# Reading a nanobody interface on a putative lyase, one mutant at a time

The target is a putative lyase from Methanoregulaceae, and the binder is a nanobody. Residues are numbered sequentially along each chain as shown.

Target sequence: MGILEREARSSPDPHVRGYSLYLLGAEKDVSKKSLFVTALRDPDKGVRGQAASALAGLGKEAVSDLLDLLKDKEWRIRYRAAEALGMIGSASAAAALIQALADEKDHVRYMAAKSLGLMGERSAVTPLIARLSDENEYVRRMAAISLEKIGGEEAAAGIRRALAEAKAGPAGDALREALDKKRRE

Starting nanobody sequence: QVQLQESGGGLVQAGGSLRLSCAASGSLPIETDLGWYRQAPGKQRELLASITFMGTPDYADSVKDRFTISRDNAKNTVYLQINSLKPEDTAVYYCNSERFTVAEGGTEYWGQGTQVTVSS

Backbone model:
């Protein structure tokens, strides 16, 4: 076992664990997949983030493991799995990410929406339209951003309908703000 | 660039309370998590609390019964209420910002720190 792998597994300092994962992840070495999967359950947020990035760098080789992690009892792990799946962009994850749009935790719904938008997943259009009335304002905003990124007439009509229904209310204001931010970018 | 400025530190008797504030200036991205750390002389900097951009907090076990983190996104400000202070809580307290996602990258920013001194 090399020094970086030992430090990633066992250093008491989470910054050392995270930086070791960053360096290992840059090699895109599939033989390190189990290390990155274990690190996605690290108690430290920064280490979990580096693990997600490292798994994403392995591409399709990591999809099966990430689909399992998307079912983890801990929402902090589930949203990182959703993030990594979106970075990989494999269509095989689309159904699971669509299910995650209904997750009990708003952070997971948010990341699922973001990832489906990054993937350009057209099968997510109807479920994303449903998220335009999500209880969480950030989920509503991300659903709108992702729908606009996916594009197409169904997505555009859904956005127009949501804007019309929310015309004078806070939900409409948040939705307009999200679309205005995207245009400025 | 983002600049973070802490305030609210000072000298307080054991058992007392302080409310620390950290204001961000500049363009703070929406997907930004905020946090509070402290560093006592001769010790490593330790994370006390963090709060996601959606408002979900996390606490270190050592402080979760005494400290409360909150944020006001309209003011780009994060707060740390620190109660039941002990002499062992004496340290420089720092606020920190980092991106919620790793995919888009981003720079971690730190404040200059505010001194909290707890007298026995």
């Amino acid at each position: 076992m090399g020094i970086l792998e030992r430090e990633a597994r066992s250093s008491p300092d989470p910054h050392v664990r995270g930086y070791s994962l960053y360096l290992l992840g840059a090699e895109k070495d599939v033989s390190k997949k189990s290390l990155f999967v274990t690190a996605l359950r690290d108690p430290d947020k920064g280490v979990r983030g580096q693990a997600a990035s490292a798994l994403a760098g392995l591409g399709k080789e990591a999809v099966s493991d990430l689909l399992d992690l998307l079912k983890d009892k801990e929402w902090r792990i589930r949203y990182r799995a959703a993030e990594a799946l979106g970075m990989i962009g494999s269509a095989s994850a689309a159904a699971a990410l669509i299910q995650a749009l209904a997750d009990e935790k708003d952070h997971v719904r948010y990341m699922a929406a973001k990832s489906l938008g990054l993937m350009g997943e057209r099968s997510a259009v109807t479920p994303l339209i449903a998220r335009l009335s999500d209880e969480n304002e950030y989920v509503r905003r991300m659903a709108a951003i992702s729908l606009e990124k996916i594009g197409g007439e169904e997505a555009a009509a859904g956005i127009r309908r949501a804007l019309a229904e929310a015309k004078a209310g806070p939900a409409g204001d948040a939705l307009r703000e999200a679309l205005d931010k995207k245009r400025r970018e | 660039q983002v600049q973070l400025q802490e305030s609210g530190g000072g000298l307080v008797q054991a058992g007392g309370s302080l409310r620390l504030s950290c204001a961000a200036s500049g363009s703070l991205p929406i997907e930004t998590d905020l946090g509070w750390y402290r560093q006592a002389p001769g010790k490593q900097r330790e994370l006390l609390a963090s709060i996601t951009f959606m408002g979900t907090p996390d606490y270190a076990d050592s402080v979760k019964d005494r400290f409360t983190i909150s944020r006001d996104n309209a003011k780009n400000t994060v707060y740390l209420q620190i109660n039941s202070l002990k002499p062992e809580d004496t340290a420089v307290y720092y606020c920190n910002s980092e991106r919620f996602t790793v995919a888009e990258g981003g720079t971690e920013y730190w404040g200059q720190g505010t001194q909290v001194t707890v007298s026995s």

Every structure and every binding outcome below is computed, not measured, and any of them could be wrong.

## CDR1 facing Tyr110 and Lys114

The first mutant carries Glu31→Ala in the binder's CDR1, a substitution predicted to weaken binding to the target by a wide margin. In the parent sequence, here the starting nanobody, Glu31 hydrogen-bonds to and packs against the target's Tyr110 and forms a salt bridge with its Lys114. Alanine has no charge and almost no side chain, so it can offer neither interaction, which probably explains the loss. The model gives no reliable placement for this mutant, so its new contacts can't be described. The parent sequence stays as it was.

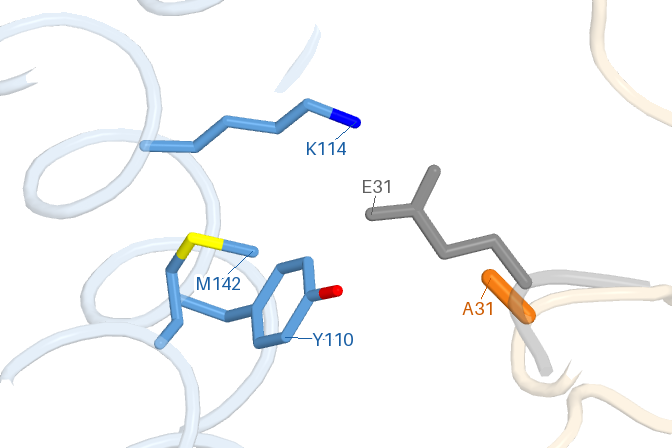
Glu31→Ala laid onto the earlier design's pose, with the old side chain in gray, the new one in orange and the target's Tyr110, Lys114 and Met142 in blue. Each close-up shows one of several predicted models, with close polar atoms joined by dashes; a bond that most other predictions lack is treated as absent in the text.

## The CDR3 tip over Met87

Ala103→Tyr, in the binder's CDR3, behaves in the predictions as an improved binder. Ala103 packs on the target's Met87, while its backbone hydrogen-bonds to Glu83. Tyr103 reaches much further, packing against Glu83, Gly86, Met87, Met111, Lys114 and Leu118 and hydrogen-bonding to Ser115. A large aromatic side chain covers more of this partly greasy surface than a methyl group can, a likely reason for the gain. This mutant becomes the new parent sequence.

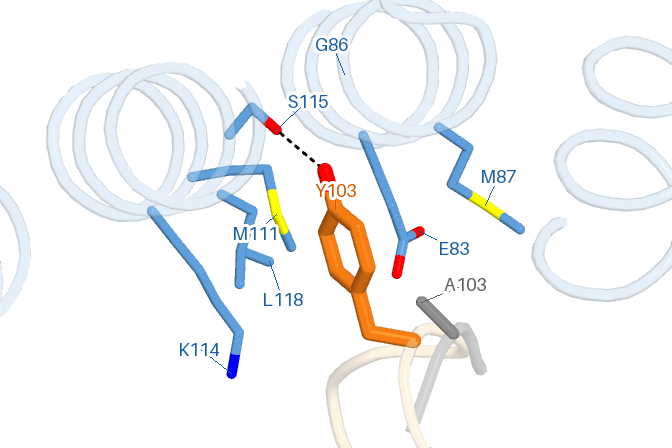
Ala103→Tyr beside the target's Glu83, Gly86, Met87, Met111, Lys114, Ser115 and Leu118.

Two positions earlier in the same loop, the next mutant has Thr101→Pro. Next to the parent sequence, it is predicted to bind the target worse. Thr101 packs on the target's Met111 and Lys114; Pro101 packs on Gln50 instead, and the whole binder shifts. Phe100 picks up Lys45 and Gly46 but leaves Tyr79, and Glu98 loses its salt bridge with Lys45. Proline restricts the backbone, which may be why the loop no longer settles the same way. The parent sequence is kept.

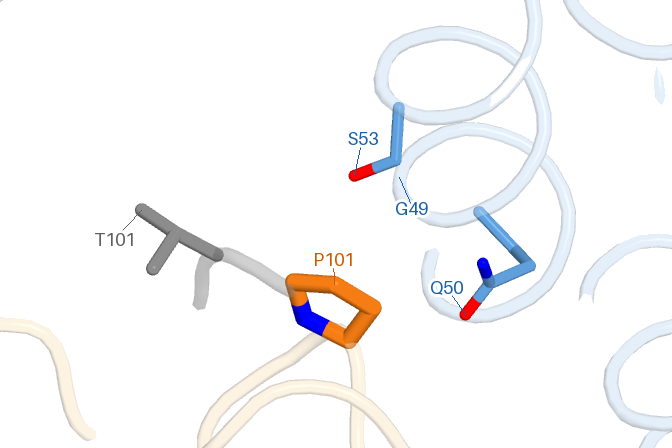
Thr101→Pro, with the old binder laid onto the new pose, near the target's Gly49, Gln50 and Ser53.

## All three loops together

A triple mutant combines Glu31→Leu in CDR1, Thr56→Trp in CDR2 and Thr101→Asp in CDR3. Applied to this binder, the set yields what the model expects to be a far looser binder of the target. In the parent sequence, Glu31 holds Tyr110 and Lys114, Thr56 packs on Trp75 and hydrogen-bonds to Lys105, and Thr101 packs on Met111 and Lys114. Leucine, like alanine before it, cannot pair with Lys114, which may contribute here. With no dependable modelled placement, the three effects can't be separated. The parent sequence stands.

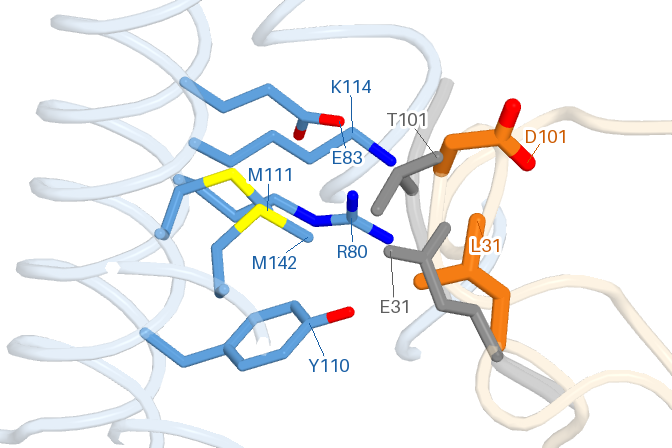
Glu31→Leu and Thr101→Asp laid onto the earlier design's pose, near the target's Arg80, Glu83, Tyr110, Met111, Lys114 and Met142.

Another triple mutant takes Ser50→Val and Phe53→Ile in CDR2 with Tyr103→Thr in CDR3. These substitutions are predicted to weaken binding to the target severely. Ser50 only grazes the target's Lys45, but Phe53 packs on Tyr110 and Tyr138, and Tyr103 covers the surface around Met87 and Leu118. Isoleucine and threonine both give up an aromatic ring, a plausible cost at two busy positions. Again the model offers no placement to trust, so the blame can't be divided. The parent sequence is unchanged.

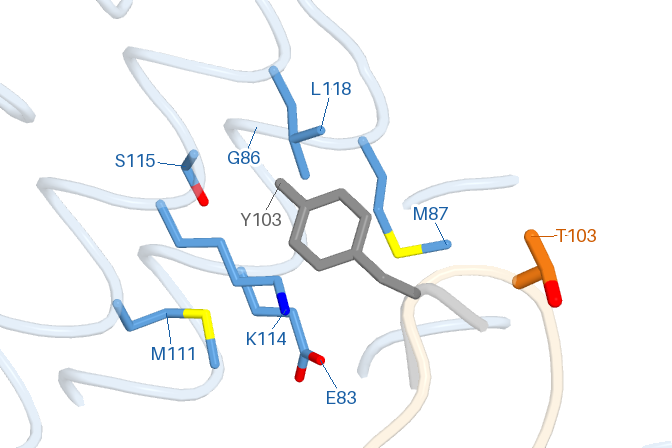
Tyr103→Thr laid onto the earlier design's pose, near the target's Glu83, Gly86, Met87, Met111, Lys114, Ser115 and Leu118.

Next come Asp33→Glu in CDR1, Asp58→Glu in CDR2 and Thr101→Val in CDR3. In the predictions this variant behaves as a compromised binder. Asp33 forms a salt bridge with the target's Lys45; Glu33 packs on Lys45 but pairs with Arg76 instead. Glu58 keeps Asp58's salt bridge with Arg76 and adds packing. Val101 has no lasting contact, and as the pose shifts Phe100 loses Tyr79 and its backbone hydrogen bond to Arg80. The displaced charge at position 33 may matter, but the combination hides each share. The parent sequence carries on.

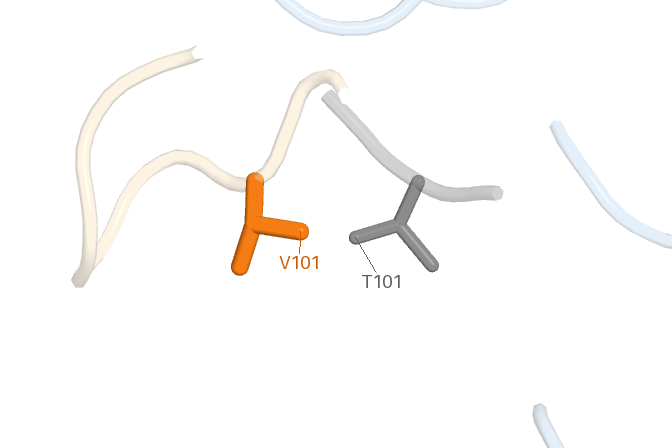
Thr101→Val, with the old binder laid onto the new pose and no target residue close enough to be drawn.

## CDR2 over Trp75, Arg76 and Lys105

This mutant joins Thr56→Asp and Asp58→Glu in CDR2 with Glu108→Ser in CDR3. Next to the parent sequence, it is predicted to bind the target better. Thr56 packs on the target's Trp75 and hydrogen-bonds to Lys105; Asp56 keeps the packing and forms salt bridges with both Arg76 and Lys105. Glu58 retains the salt bridge with Arg76 and now packs on it too. Residue 108 has little to do with the target in either form. Elsewhere, Phe100 moves from Tyr79 to Gly49 and Gln50, Glu98 loses its salt bridge with Lys45, and Glu31 comes close to Glu83, which has the same charge. Extra negative charge facing a basic patch plausibly helps, though no single substitution can claim the gain. This becomes the parent sequence.

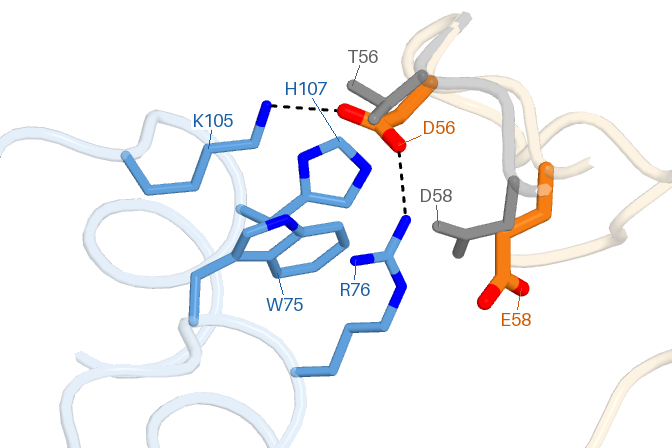
Thr56→Asp and Asp58→Glu beside the target's Trp75, Arg76, Lys105 and His107.

## CDR3 from Glu98 to Tyr103

Glu98→Val sits at the start of CDR3. Applied to this binder, it yields a predicted equivalent of the parent sequence. Glu98 now makes only slight contact with the target's Lys45, and Val98 makes no steady contact at all. With so little to lose, the flat result is unsurprising. The parent sequence is retained.

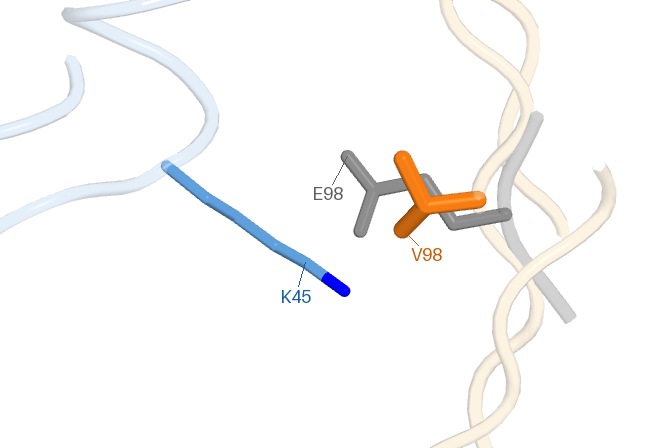
Glu98→Val near the target's Lys45.

Tyr103→Leu returns to the CDR3 tip, and the model expects it to leave binding to the target as is. Tyr103 now packs on the target's Met87 and Leu118 and hydrogen-bonds to the backbone of Met87. Leu103 keeps only the packing on Met87. Its greasy side chain seems to be enough here, suggesting that the hydrogen bond adds little. The parent sequence keeps its tyrosine.

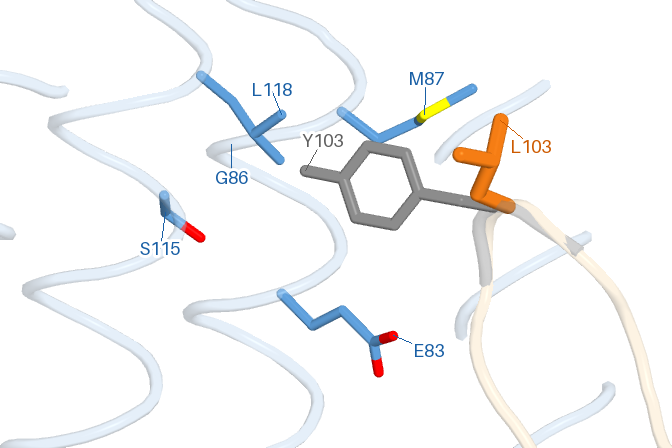
Tyr103→Leu near the target's Glu83, Gly86, Met87, Ser115 and Leu118.

Phe53→Val in CDR2 is next combined with Thr101→Ser and Tyr103→Met in CDR3, and the variant behaves, by prediction, as a compromised binder. Val53 still packs on the target's Tyr138 but loses Tyr110. Ser101, like Thr101, touches the target only lightly. Met103 packs widely, on Glu83, Met87, Lys114 and Leu118, yet Phe100 drops its contacts with Gly49 and Gln50. The smaller, non-aromatic residue at 53 is one possible cause, but it isn't isolated. The parent sequence remains.

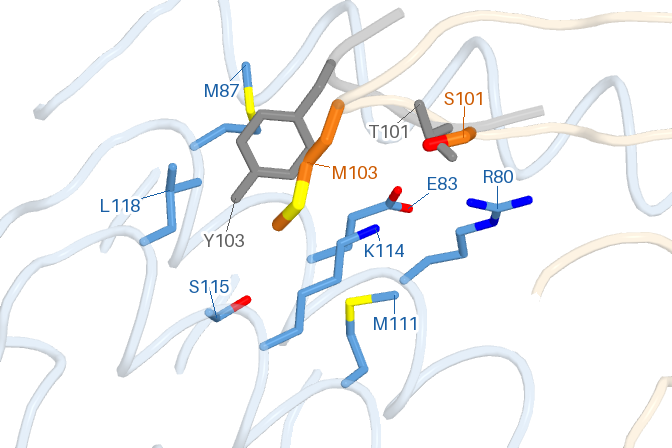
Tyr103→Met and Thr101→Ser near the target's Arg80, Glu83, Met87, Met111, Lys114, Ser115 and Leu118.

Phe100→Tyr, in the middle of CDR3, is predicted to bind the target as well as the parent sequence does. Both residues pack on the target's Gly49 and Gln50. Tyr100 adds hydrogen bonds to Ser53 and to the backbone of Gly49, while its own backbone bonds to Arg80. The contacts don't explain why these additions bring no predicted gain. The parent sequence is unaltered.

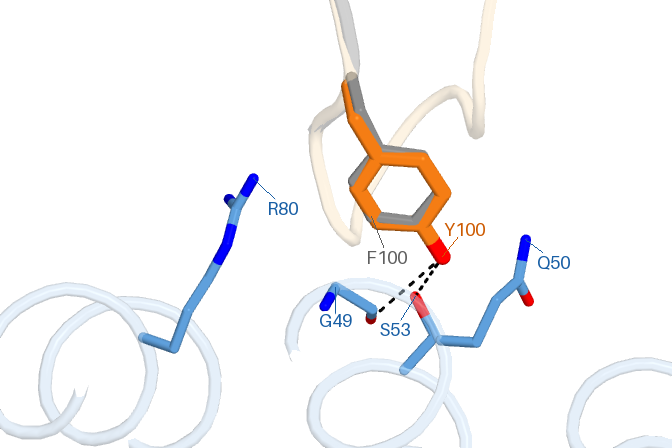
Phe100→Tyr near the target's Gly49, Gln50, Ser53 and Arg80.

Glu98→Asp, Phe100→Leu and Tyr103→Asn all fall in CDR3. Applied together, they yield a predicted looser binder of the target. Asp98 forms a salt bridge with the target's Lys45, but Asp33 loses its own bond to that lysine. Leu100 no longer packs on Gly49 and Gln50, and Asn103 hardly meets Met87. Polar asparagine is a poor match for that greasy spot, a likely but unproven contributor. The parent sequence holds.

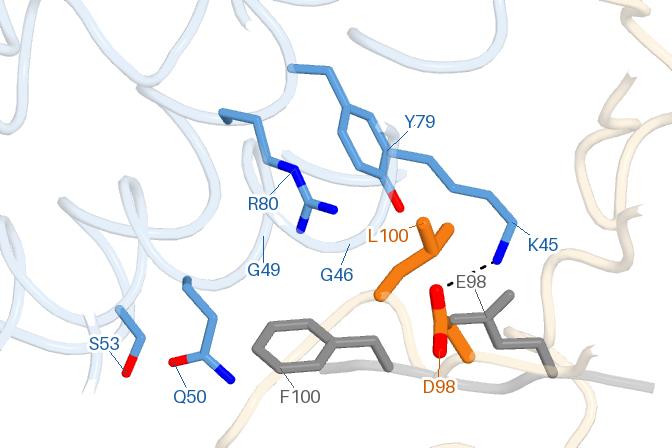
Phe100→Leu and Glu98→Asp near the target's Lys45, Gly46, Gly49, Gln50, Ser53, Tyr79 and Arg80.

## Charge in CDR1 and CDR3

Asp33→Lys in CDR1 comes with Phe100→Arg and Tyr103→Glu in CDR3, and together they are predicted to weaken binding to the target drastically. Asp33 forms a salt bridge with the target's Lys45, whereas Lys33 would bring a matching positive charge. Arg100 and Glu103 put charges where aromatic residues pack on Gly49, Gln50, Met87 and Leu118. These mismatches probably contribute, but the model can't place the mutant reliably. The parent sequence is not replaced.

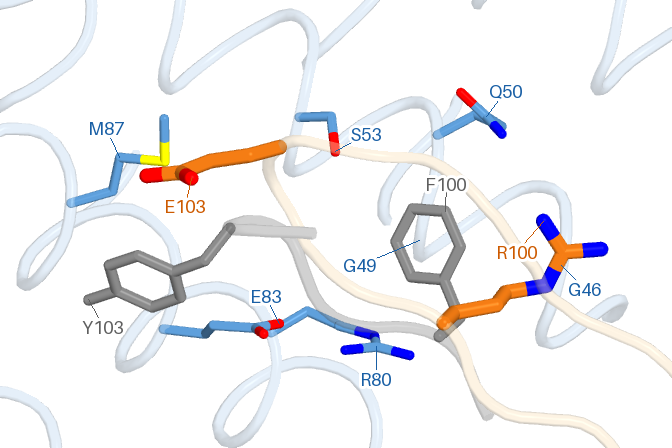
Tyr103→Glu and Phe100→Arg laid onto the earlier design's pose, near the target's Gly46, Gly49, Gln50, Ser53, Arg80, Glu83 and Met87.

## CDR2 between Lys45 and Tyr138

Phe53→Leu and Asp56→Gly in CDR2 are joined by Tyr103→Leu in CDR3. The variant behaves in the predictions as a severely compromised binder. Leu53 only skims the target's Tyr138, and Gly56 gives up both the packing on Trp75 and the salt bridges with Arg76 and Lys105, keeping a backbone hydrogen bond to Arg76. New salt bridges from Glu58 to Arg48 and Glu98 to Lys45 don't make up for this. Since Tyr103→Leu alone is predicted to be neutral, the loss more likely involves the CDR2 changes. The parent sequence persists.

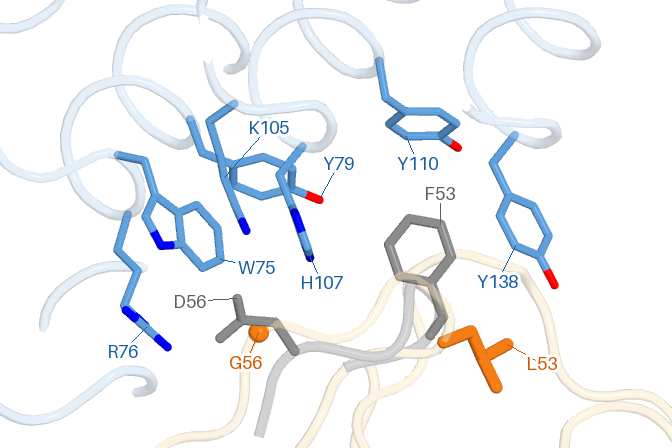
Asp56→Gly and Phe53→Leu near the target's Trp75, Arg76, Tyr79, Lys105, His107, Tyr110 and Tyr138.

Ser50→Arg lies at the Lys45 side of CDR2. Next to the parent sequence, this mutant is predicted to bind the target worse. Ser50 lightly touches the target's Lys45; Arg50 packs on it, bringing two positive charges together. That repulsion is a plausible cause. Glu98 gains a salt bridge with Lys45, but Phe100 loses Gly49 and Gln50. The parent sequence stays in place.

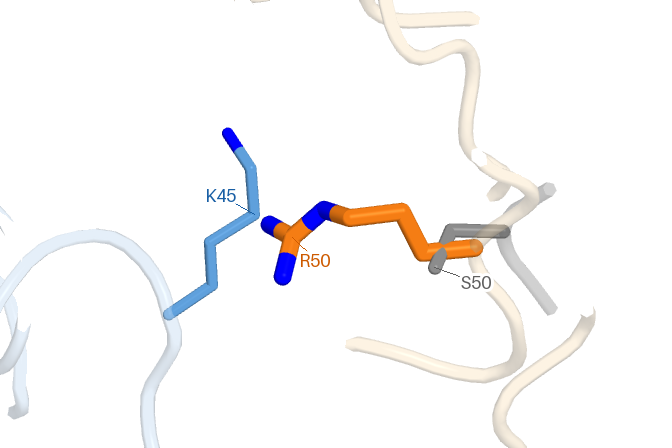
Ser50→Arg near the target's Lys45.

## CDR2 and CDR3 across the helices

Asp56→Lys in CDR2 accompanies Phe100→Met and Tyr103→Trp in CDR3. Applied to this binder, the trio yields a far looser binder of the target, according to the model. Lys56 swaps a negative charge for a positive one beside the target's Arg76 and Lys105, and its contacts there become slight. Met100 moves to Trp75, Tyr79 and His107, while Trp103 packs broadly around Met87 and Leu118. The charge reversal is a reasonable suspect, though the substitutions aren't tested apart. The parent sequence is again retained.

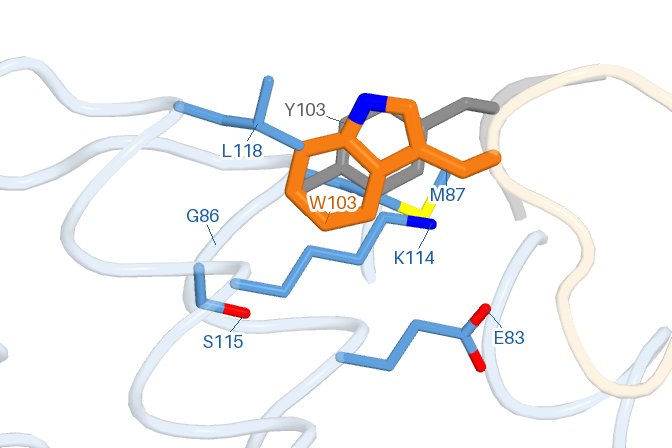
Tyr103→Trp near the target's Glu83, Gly86, Met87, Lys114, Ser115 and Leu118.

## The whole interface

The best design overall is the parent sequence that came out of the Thr56→Asp, Asp58→Glu and Glu108→Ser mutant, which also carries Ala103→Tyr. It is predicted to bind far better than the starting nanobody.

Best design sequence: QVQLQESGGGLVQAGGSLRLSCAASGSLPIETDLGWYRQAPGKQRELLASITFMGDPEYADSVKDRFTISRDNAKNTVYLQINSLKPEDTAVYYCNSERFTVYEGGTSYWGQGTQVTVSS

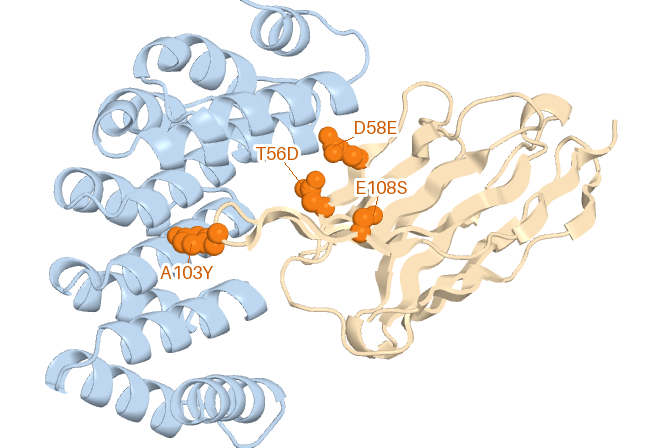
The whole complex, with the target in pale blue, the binder in pale orange and the side chains that differ from the start as orange spheres.

## What this target wants from a binder

The predictions favor a binder that sets negative charge against the target's basic residues. Glu31 facing Lys114 has the clearest support, since removing it alone is very costly. Acids at 33, facing Lys45, and at 56 and 58, facing Arg76 and Lys105, fit the same picture, but their evidence comes from combined substitutions. Added positive charge is best avoided near Lys45, as Ser50→Arg suggests, and probably near Arg76 and Lys105.

Position 103 favors a sizeable greasy or aromatic side chain over Met87: tyrosine beats alanine, and leucine matches tyrosine. Small polar or charged residues there appear only in weaker combinations. Position 100 accepts phenylalanine or tyrosine equally. Phenylalanine at 53, against Tyr110 and Tyr138, looks worth keeping, though its replacements were never tested alone. Proline at 101 is best avoided, while position 98 tolerates the loss of its charge.